# Shaping a minibinder against a PadR-like regulator

A tyrosine on one of the target's helices offered a broad aromatic surface, in a site that also held a phenylalanine and a loop rich in arginine and lysine. The target was a PadR-like family transcriptional regulator from Alphaproteobacteria, and its partner was a helical minibinder of 81 residues.

Target sequence: MSKIPELTTAEQQTLLAIMIQHPNAYGVSIRDEIKKRTDREYSFGSIYAVLERLEDRGLISSREGEATAARGGRKKQYFAITGPGQLALQASLRALDAMRDGLEIEGASA

Starting binder: GEEEIFRAKYAALEEIAREAARLMGDGEFTREKGERLMREIDELDMDHDDFYIVRDLIEDAATGRHSPAFVRRQLLRYLAL

Predicted structure:
């Protein structure tokens, strides 16, 4: 098994939120999705730090969306997971599944 | 009307963000200056994502959660300044 890049909890959650929100994941929606699903409230600076790290590593990409009047005519920046990002996320989740194998964790359900 | 008020408040937000970025870039950003800028945003009294995001970014720099250089980069990128 090849070595996989390590992902922090915030990176895993951010990648998952991007996938959930696809194709219109942006900083606010990513932060809100993580809060909704996990009750973990990251600052926007922390979300942008994670996004910058993921982008620098080629695990996500960004694009500018259409300008809207709601933002004074400014374009919103949207994020998408890349092929390498999907592979890194899959490997991270499989590693957790391997550690969980045969265990039952009370109260944990999806 | 309501559109004119929004545009005026958004322009004020952009001016606050530019001032924050200038202070951060010049090495003049302090906790006290950050807290003043946060109060200026609060006084705009807008329930809008961009206002919350800019305020939160300034707070990150003021509290040391993130460096002024990092926050400046995000402010400029986020508002396309």
């Amino acid at each position: 098994m090849s070595k996989i890049p390590e992902l922090t909890t915030a990176e895993q959650q951010t990648l998952l939120a991007i996938m959930i929100q696809h194709p219109n994941a942006y900083g606010v929606s990513i932060r809100d999705e993580i809060k909704k699903r996990t009750d973990r409230e990251y600052s926007f600076g922390s979300i942008y730090a994670v996004l910058e790290r993921l982008e620098d590593r080629g695990l996500i990409s960004s694009r500018e969306g259409e300008a809207t009047a709601a933002r004074g005519g400014r374009k919103k920046q949207y994020f998408a997971i890349t092929g390498p990002g999907q592979l890194a996320l899959q490997a991270s989740l499989r590693a957790l599944d391997a550690m969980r194998d045969g265990l039952e964790i009370e109260g944990a359900s999806a | 009307g309501e559109e004119e008020i929004f545009r005026a408040k958004y322009a004020a937000l952009e001016e606050i963000a530019r001032e924050a970025a200038r202070l951060m870039g010049d090495g003049e950003f302090t906790r006290e200056k950050g807290e003043r800028l946060m109060r200026e945003i609060d006084e705009l009294d807008m329930d809008h994502d961009d206002f919350y995001i800019v305020r939160d970014l300034i707070e990150d720099a003021a509290t040391g959660r993130h460096s002024p250089a990092f926050v400046r980069r995000q402010l400029l990128r986020y508002l396309a300044l």

All structures and binding effects described here were computed rather than measured.

## Helices 3 and 4 and the loop between them

With I53Y in place, the binder was predicted to underperform the starting design, which served as the initial running best. I53, on binder helix 3, had rested against target V28, F44 and Y48. The mutant could not be placed reliably on the target, perhaps because this nonpolar patch had too little room for a tyrosine ring.

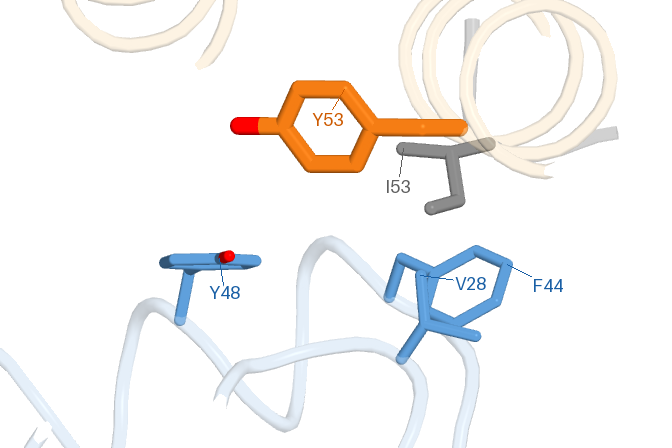
I53Y beside target V28, F44 and Y48, with the old side chain in gray, the new one in orange and target residues in blue. Dashes in these pictures mark polar contacts in a single prediction; some don't hold up in repeat predictions, and the text doesn't count them.

According to the prediction, the Q74K/Y78D mutant bound far worse than the running best. Both original helix 4 residues had touched target Y48, while Q74 hydrogen-bonded to target E52 and the Y78 backbone to target R71. No dependable binding arrangement emerged. Replacing an aromatic ring with a carboxylate beside Y48 may have been costly, but neither mutation was tested alone.

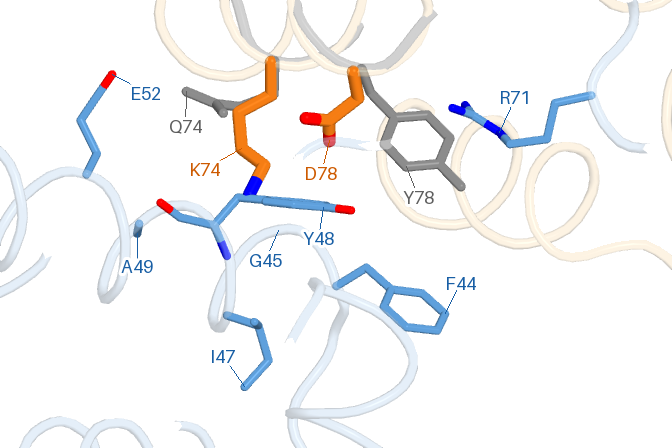
Q74K and Y78D laid onto the earlier design's pose, near target Y48, E52 and R71.

When D56I and R77E were introduced, modelled binding weakened sharply. On helix 3, D56 had contacted target S43 and F44 and hydrogen-bonded to the F44 backbone. On helix 4, R77 had formed a salt bridge with target E55 and a hydrogen bond with target Q77. The mutant's placement was uncertain, but an isoleucine side chain cannot hydrogen-bond, and a glutamate could have repelled E55.

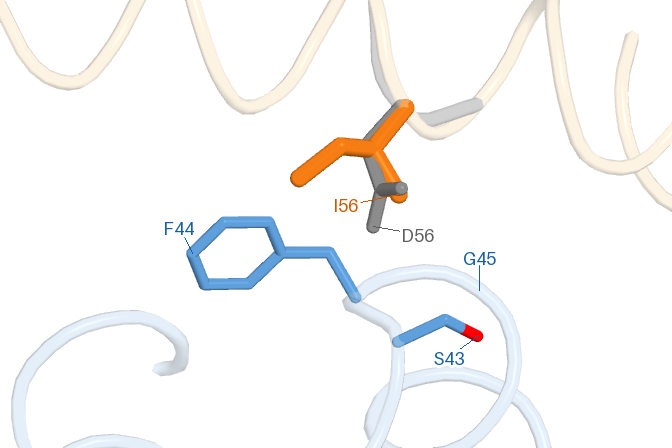
D56I laid onto the earlier design's pose, near target S43, F44 and G45.

As a result of Y10L and H66K, predicted affinity was lost. Y10 on helix 1 had leaned on target R71, and the binder's loop residue H66 had touched target G45 and hydrogen-bonded to target S46. A flexible lysine may have been a poor substitute for the histidine ring, although no reliable complex was available to show this, and Y10L may also have contributed.

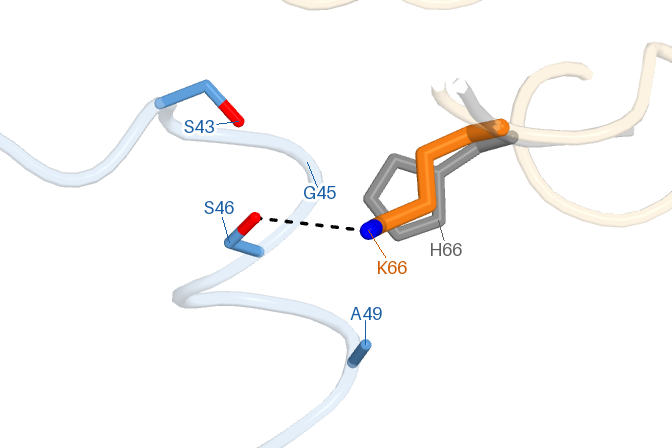
H66K with target S43, G45, S46 and A49.

With D60E and R73K in place, the binder fell short of the running best in the prediction. D60 on helix 3 had hydrogen-bonded to target S43 and the G45 backbone, and R73 on helix 4 had paired with target E52. Both charges were preserved, yet the mutant found no clear position, suggesting that side-chain length or shape mattered at one or both sites. The starting design remained the running best.

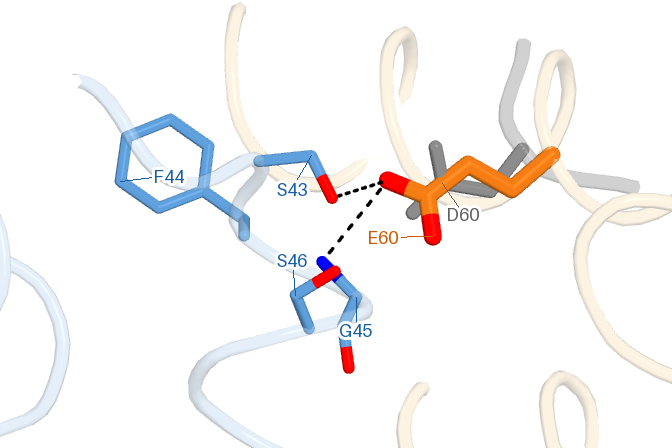
D60E with target S43, F44, G45 and S46.

## The target's basic loop and nearby charges

According to the prediction, the D47P/Y78W mutant bound far better than the running best, and both mutations were carried forward. On helix 4, Y78 had engaged target Y48 and R71, whereas W78 lay against target R74 and hydrogen-bonded to it through the binder backbone. Binder D50 gained a hydrogen bond to the R74 backbone, binder Y10 moved from target R71 to G73, and binder R18 no longer sat near the like charge of R74.

A broad indole ring suits an arginine's flat charged group, which may explain the gain. Binder position 47 made no lasting target contact before or after, but proline could have helped by stiffening its loop.

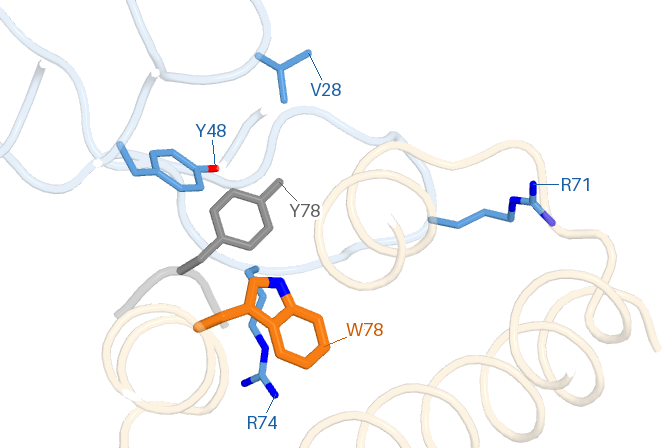
Y78W with target V28, Y48, R71 and R74.

When D49E and Y52E were introduced into helix 3, computed binding improved, and this mutant became the running best. D49 had touched only target V28. The longer E49 kept that contact, packed against and hydrogen-bonded to target Y26, and formed a salt bridge with target K76. Binder Y52 had merely grazed target F44, whereas its replacement lay against F44 and paired with target R31. Both glutamates thus reached positive charges, though their separate contributions were unresolved.

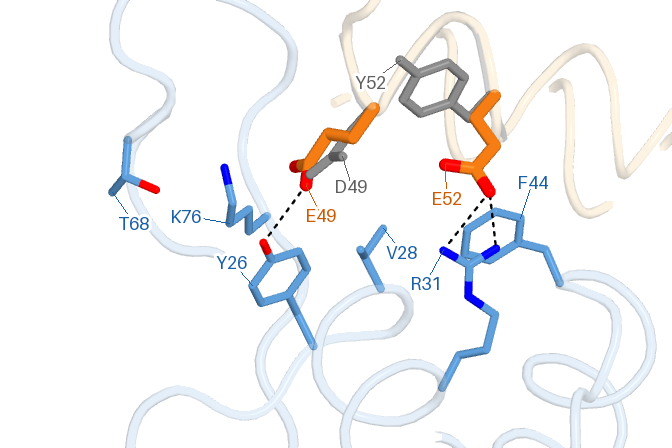
D49E and Y52E with target Y26, V28, R31, F44 and K76.

As a result of F6W and R65T, predicted affinity was neither gained nor lost, and neither mutation was kept. On helix 1, W6 retained the contact of F6 with target R71 and added G72. In a binder loop, R65 had rested on target S43, while T65 only brushed target S46. The effects may have been small or may have cancelled.

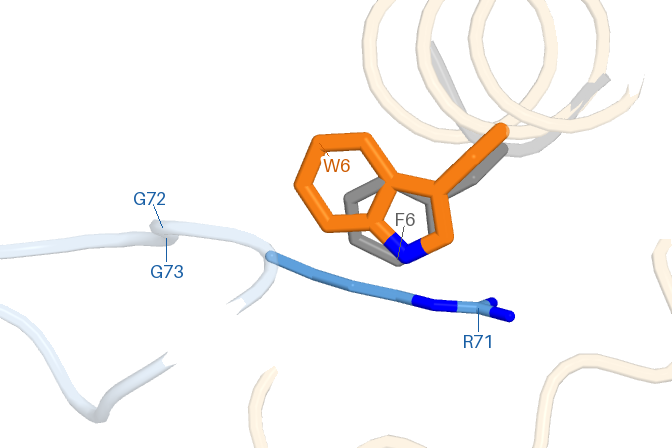
F6W with target R71, G72 and G73.

With R77N in place, the binder was predicted to match the running best, so R77 stayed. In the running best this arginine formed a salt bridge with target E52, which the shorter asparagine scarcely reached. That bridge appeared dispensable, although removing a charge was a milder change than the earlier reversal in R77E.

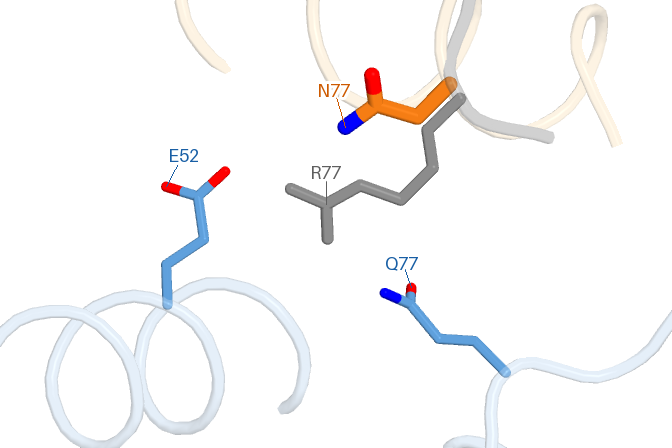
R77N with target E52 and Q77.

## Helix 3 and the binder's C-terminus

According to the prediction, the E49D/D60M mutant bound far worse than the running best and was set aside. It had no trustworthy placement. Aspartate at binder position 49 presumably gave up the reach to target Y26 and K76, while methionine could not reproduce the hydrogen bonds of D60 to target S43 and G45. Because earlier designs had accommodated D49, suspicion fell on D60M, though it was not isolated.

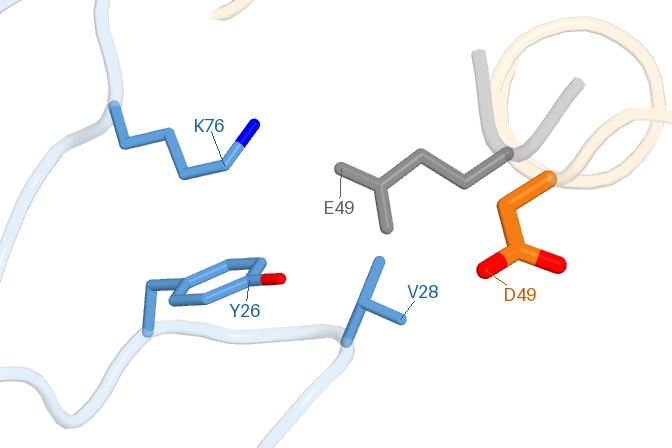
E49D with target Y26, V28 and K76.

When D56S was introduced, modelled binding improved, giving a new running best. Serine gave up the aspartate's contact with target S43 but still touched target F44 and hydrogen-bonded to its backbone. Elsewhere, binder I53 gained contact with target Y48, and binder L81 left target E64. A smaller, uncharged hydrogen-bonding group may have let helix 3 settle more comfortably.

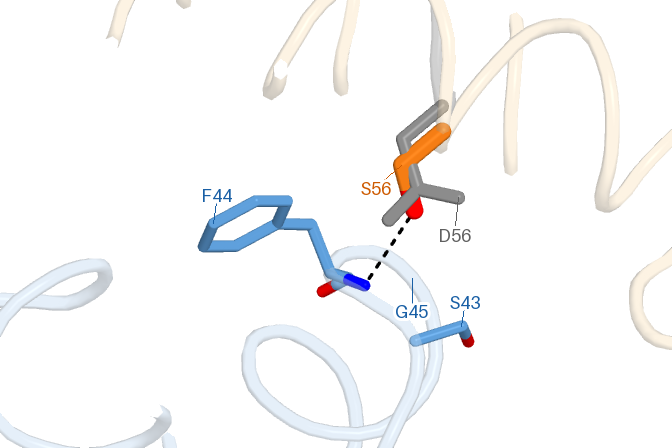
D56S with target S43, F44 and G45.

As a result of E3T and L57Y, computed affinity fell, and both were discarded. Position 3 on helix 1 had no consistent target contact with either residue. L57 had packed against target Y48, but Y57 lay against target F44 and G45 instead, and binder I53 also lost Y48. Disturbed packing around that ring was the likelier cause.

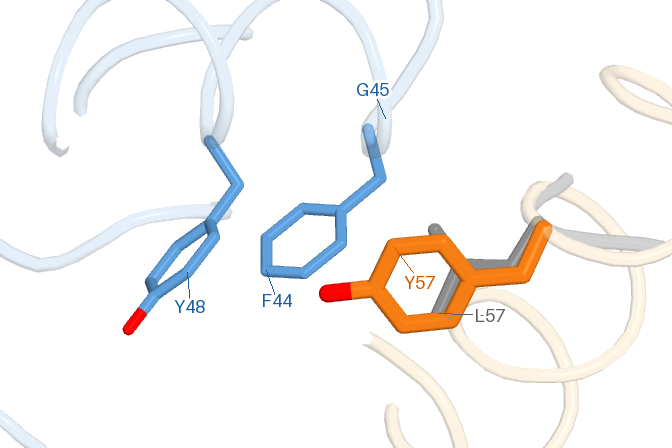
L57Y with target F44, G45 and Y48.

With S56M and L81Q in place, the binder was predicted to underperform the running best, which stood unchanged. M56 spread across target R31, S43 and F44 but lacked serine's hydrogen bond to the F44 backbone. At the binder's C-terminus, Q81 kept the leucine's contact with target R74 and added K75. Binder E49 lost its bridge to target K76, and binder I53 lost target Y48. The new contacts apparently did not repay these losses.

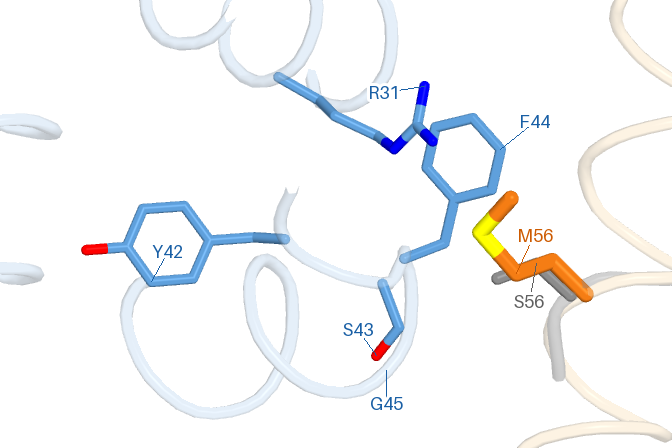
S56M with target R31, Y42, S43, F44 and G45.

According to the prediction, the E52D/L81Q mutant bound about as well as the running best, and it was not adopted. Binder D52 lost the salt bridge to target R31 and only skimmed F44, while Q81 touched target R74 as leucine had. The bridge from binder E49 to target K76 also disappeared. Tolerance of L81Q here pointed toward S56M as the preceding mutant's liability.

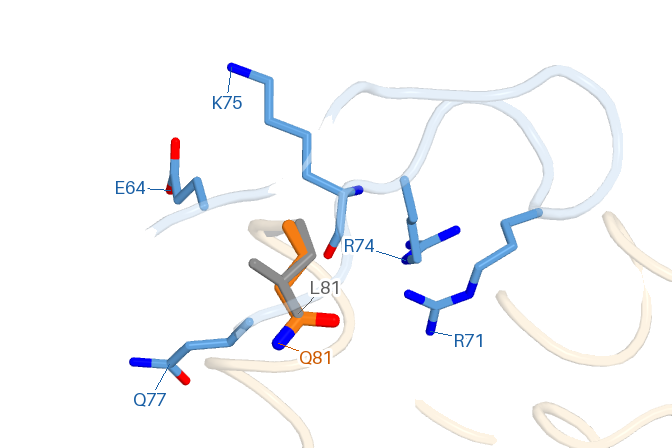
L81Q with target E64, R71, R74, K75 and Q77.

When E52A and L81G were introduced, expected binding stayed about the same, and the running best was retained. Alanine likewise gave up the bridge to target R31. Glycine exchanged packing on target R74 for a hydrogen bond between its own backbone and that of target K75. The R31 bridge again seemed optional, hinting that D49E had mattered more in the earlier glutamate pair.

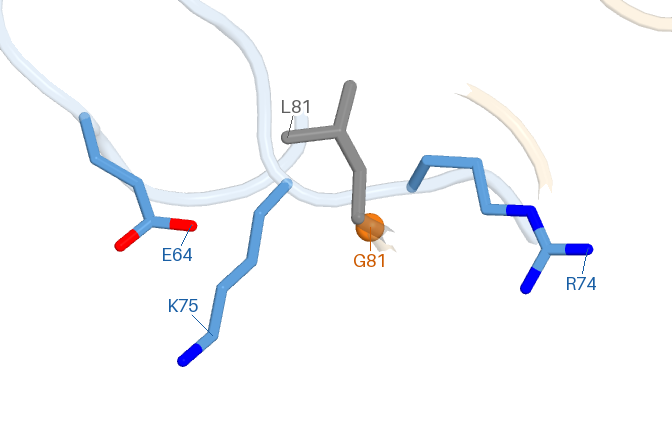
L81G with target E64, R74 and K75.

## The nonpolar surface around target Y48

As a result of F70T, predicted affinity was lost, so F70 was kept. Its ring, on helix 4, had covered target G45, Y48 and A49, whereas threonine made no persistent contact. Binder Q74 picked up contacts with target G45, but binder L57 lost Y48, and binder E49 lost its Y26 packing and K76 bridge. The small glycine and alanine probably left a surface that took a large side chain to cover.

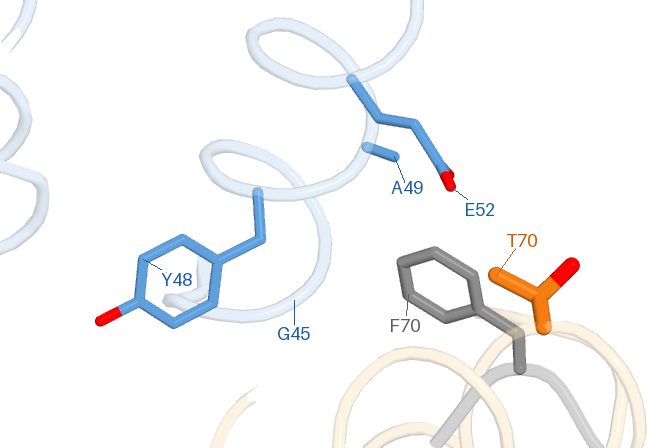
F70T with target G45, Y48, A49 and E52.

With I53V in place, the binder matched the running best in the prediction and did not replace it. Valine, one carbon smaller, lost target V28 but retained F44 and Y48, suggesting that contact with the aromatic pair sufficed.

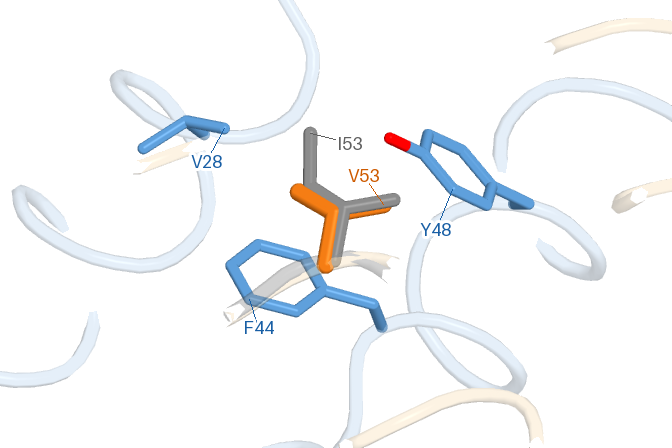
I53V with target V28, F44 and Y48.

According to the prediction, the I53L mutant also bound much like the running best, and I53 stayed. Leucine touched target V28, F44 and Y48 just as isoleucine had. Binder L57 lost Y48, while the binder's C-terminal residues gained contacts with target E64, R74 and K75. Position 53 thus appeared to accept several branched aliphatic shapes, although tyrosine had fared worse in the starting design.

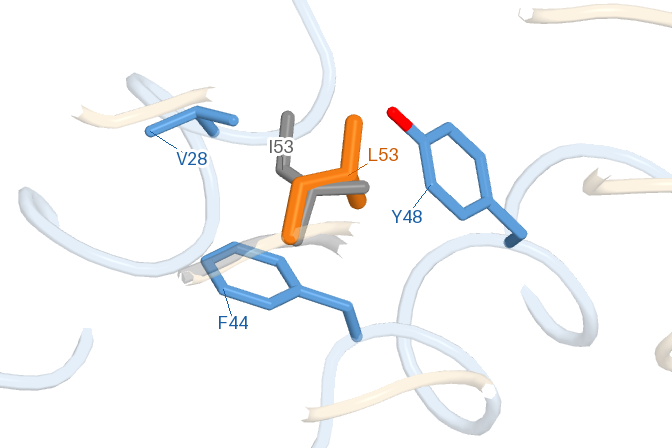
I53L with target V28, F44 and Y48.

## The interface as a whole

The best design overall carried D47P, D49E, Y52E, D56S and Y78W, and it was predicted to bind far better than the start.

Final binder: GEEEIFRAKYAALEEIAREAARLMGDGEFTREKGERLMREIDELDMPHEDFEIVRSLIEDAATGRHSPAFVRRQLLRWLAL

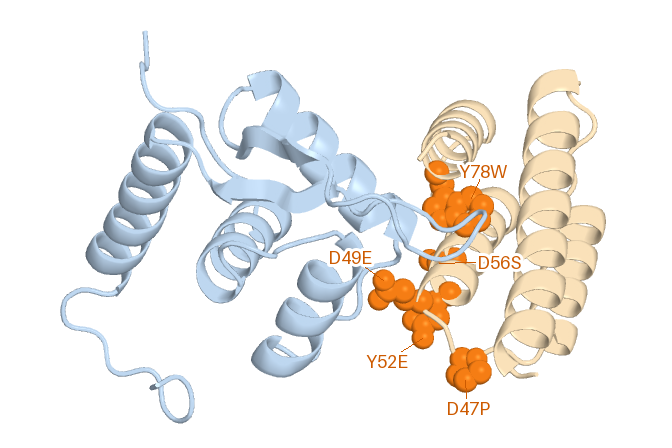
The final complex, with the target in pale blue, the binder in pale orange and the side chains that differ from the start as orange spheres.

The predictions favored a nonpolar cover for target Y48 and its neighbors: a branched aliphatic residue at binder position 53, leucine at 57 and phenylalanine at 70. Along target S43 to S46, they favored compact hydrogen-bonding groups, namely serine at binder position 56 and, on the evidence of paired mutations, aspartate at 60 and histidine at 66. Toward the basic loop, the preferred binder placed W78 against target R74 and E49 against target Y26 and K76, although W78 arrived together with P47, and E49 with binder E52. It also kept R73 and Q74 as polar partners for target E52.

Binder positions 52 and 81 appeared permissive, and 77 accepted asparagine. The predictions disfavored tyrosine at binder position 53 and threonine at 70. Less certainly, because each came with another mutation, they also disfavored tyrosine at 57, bulky nonpolar residues at 56, replacements for D60 or H66, and acidic residues at 77 or 78.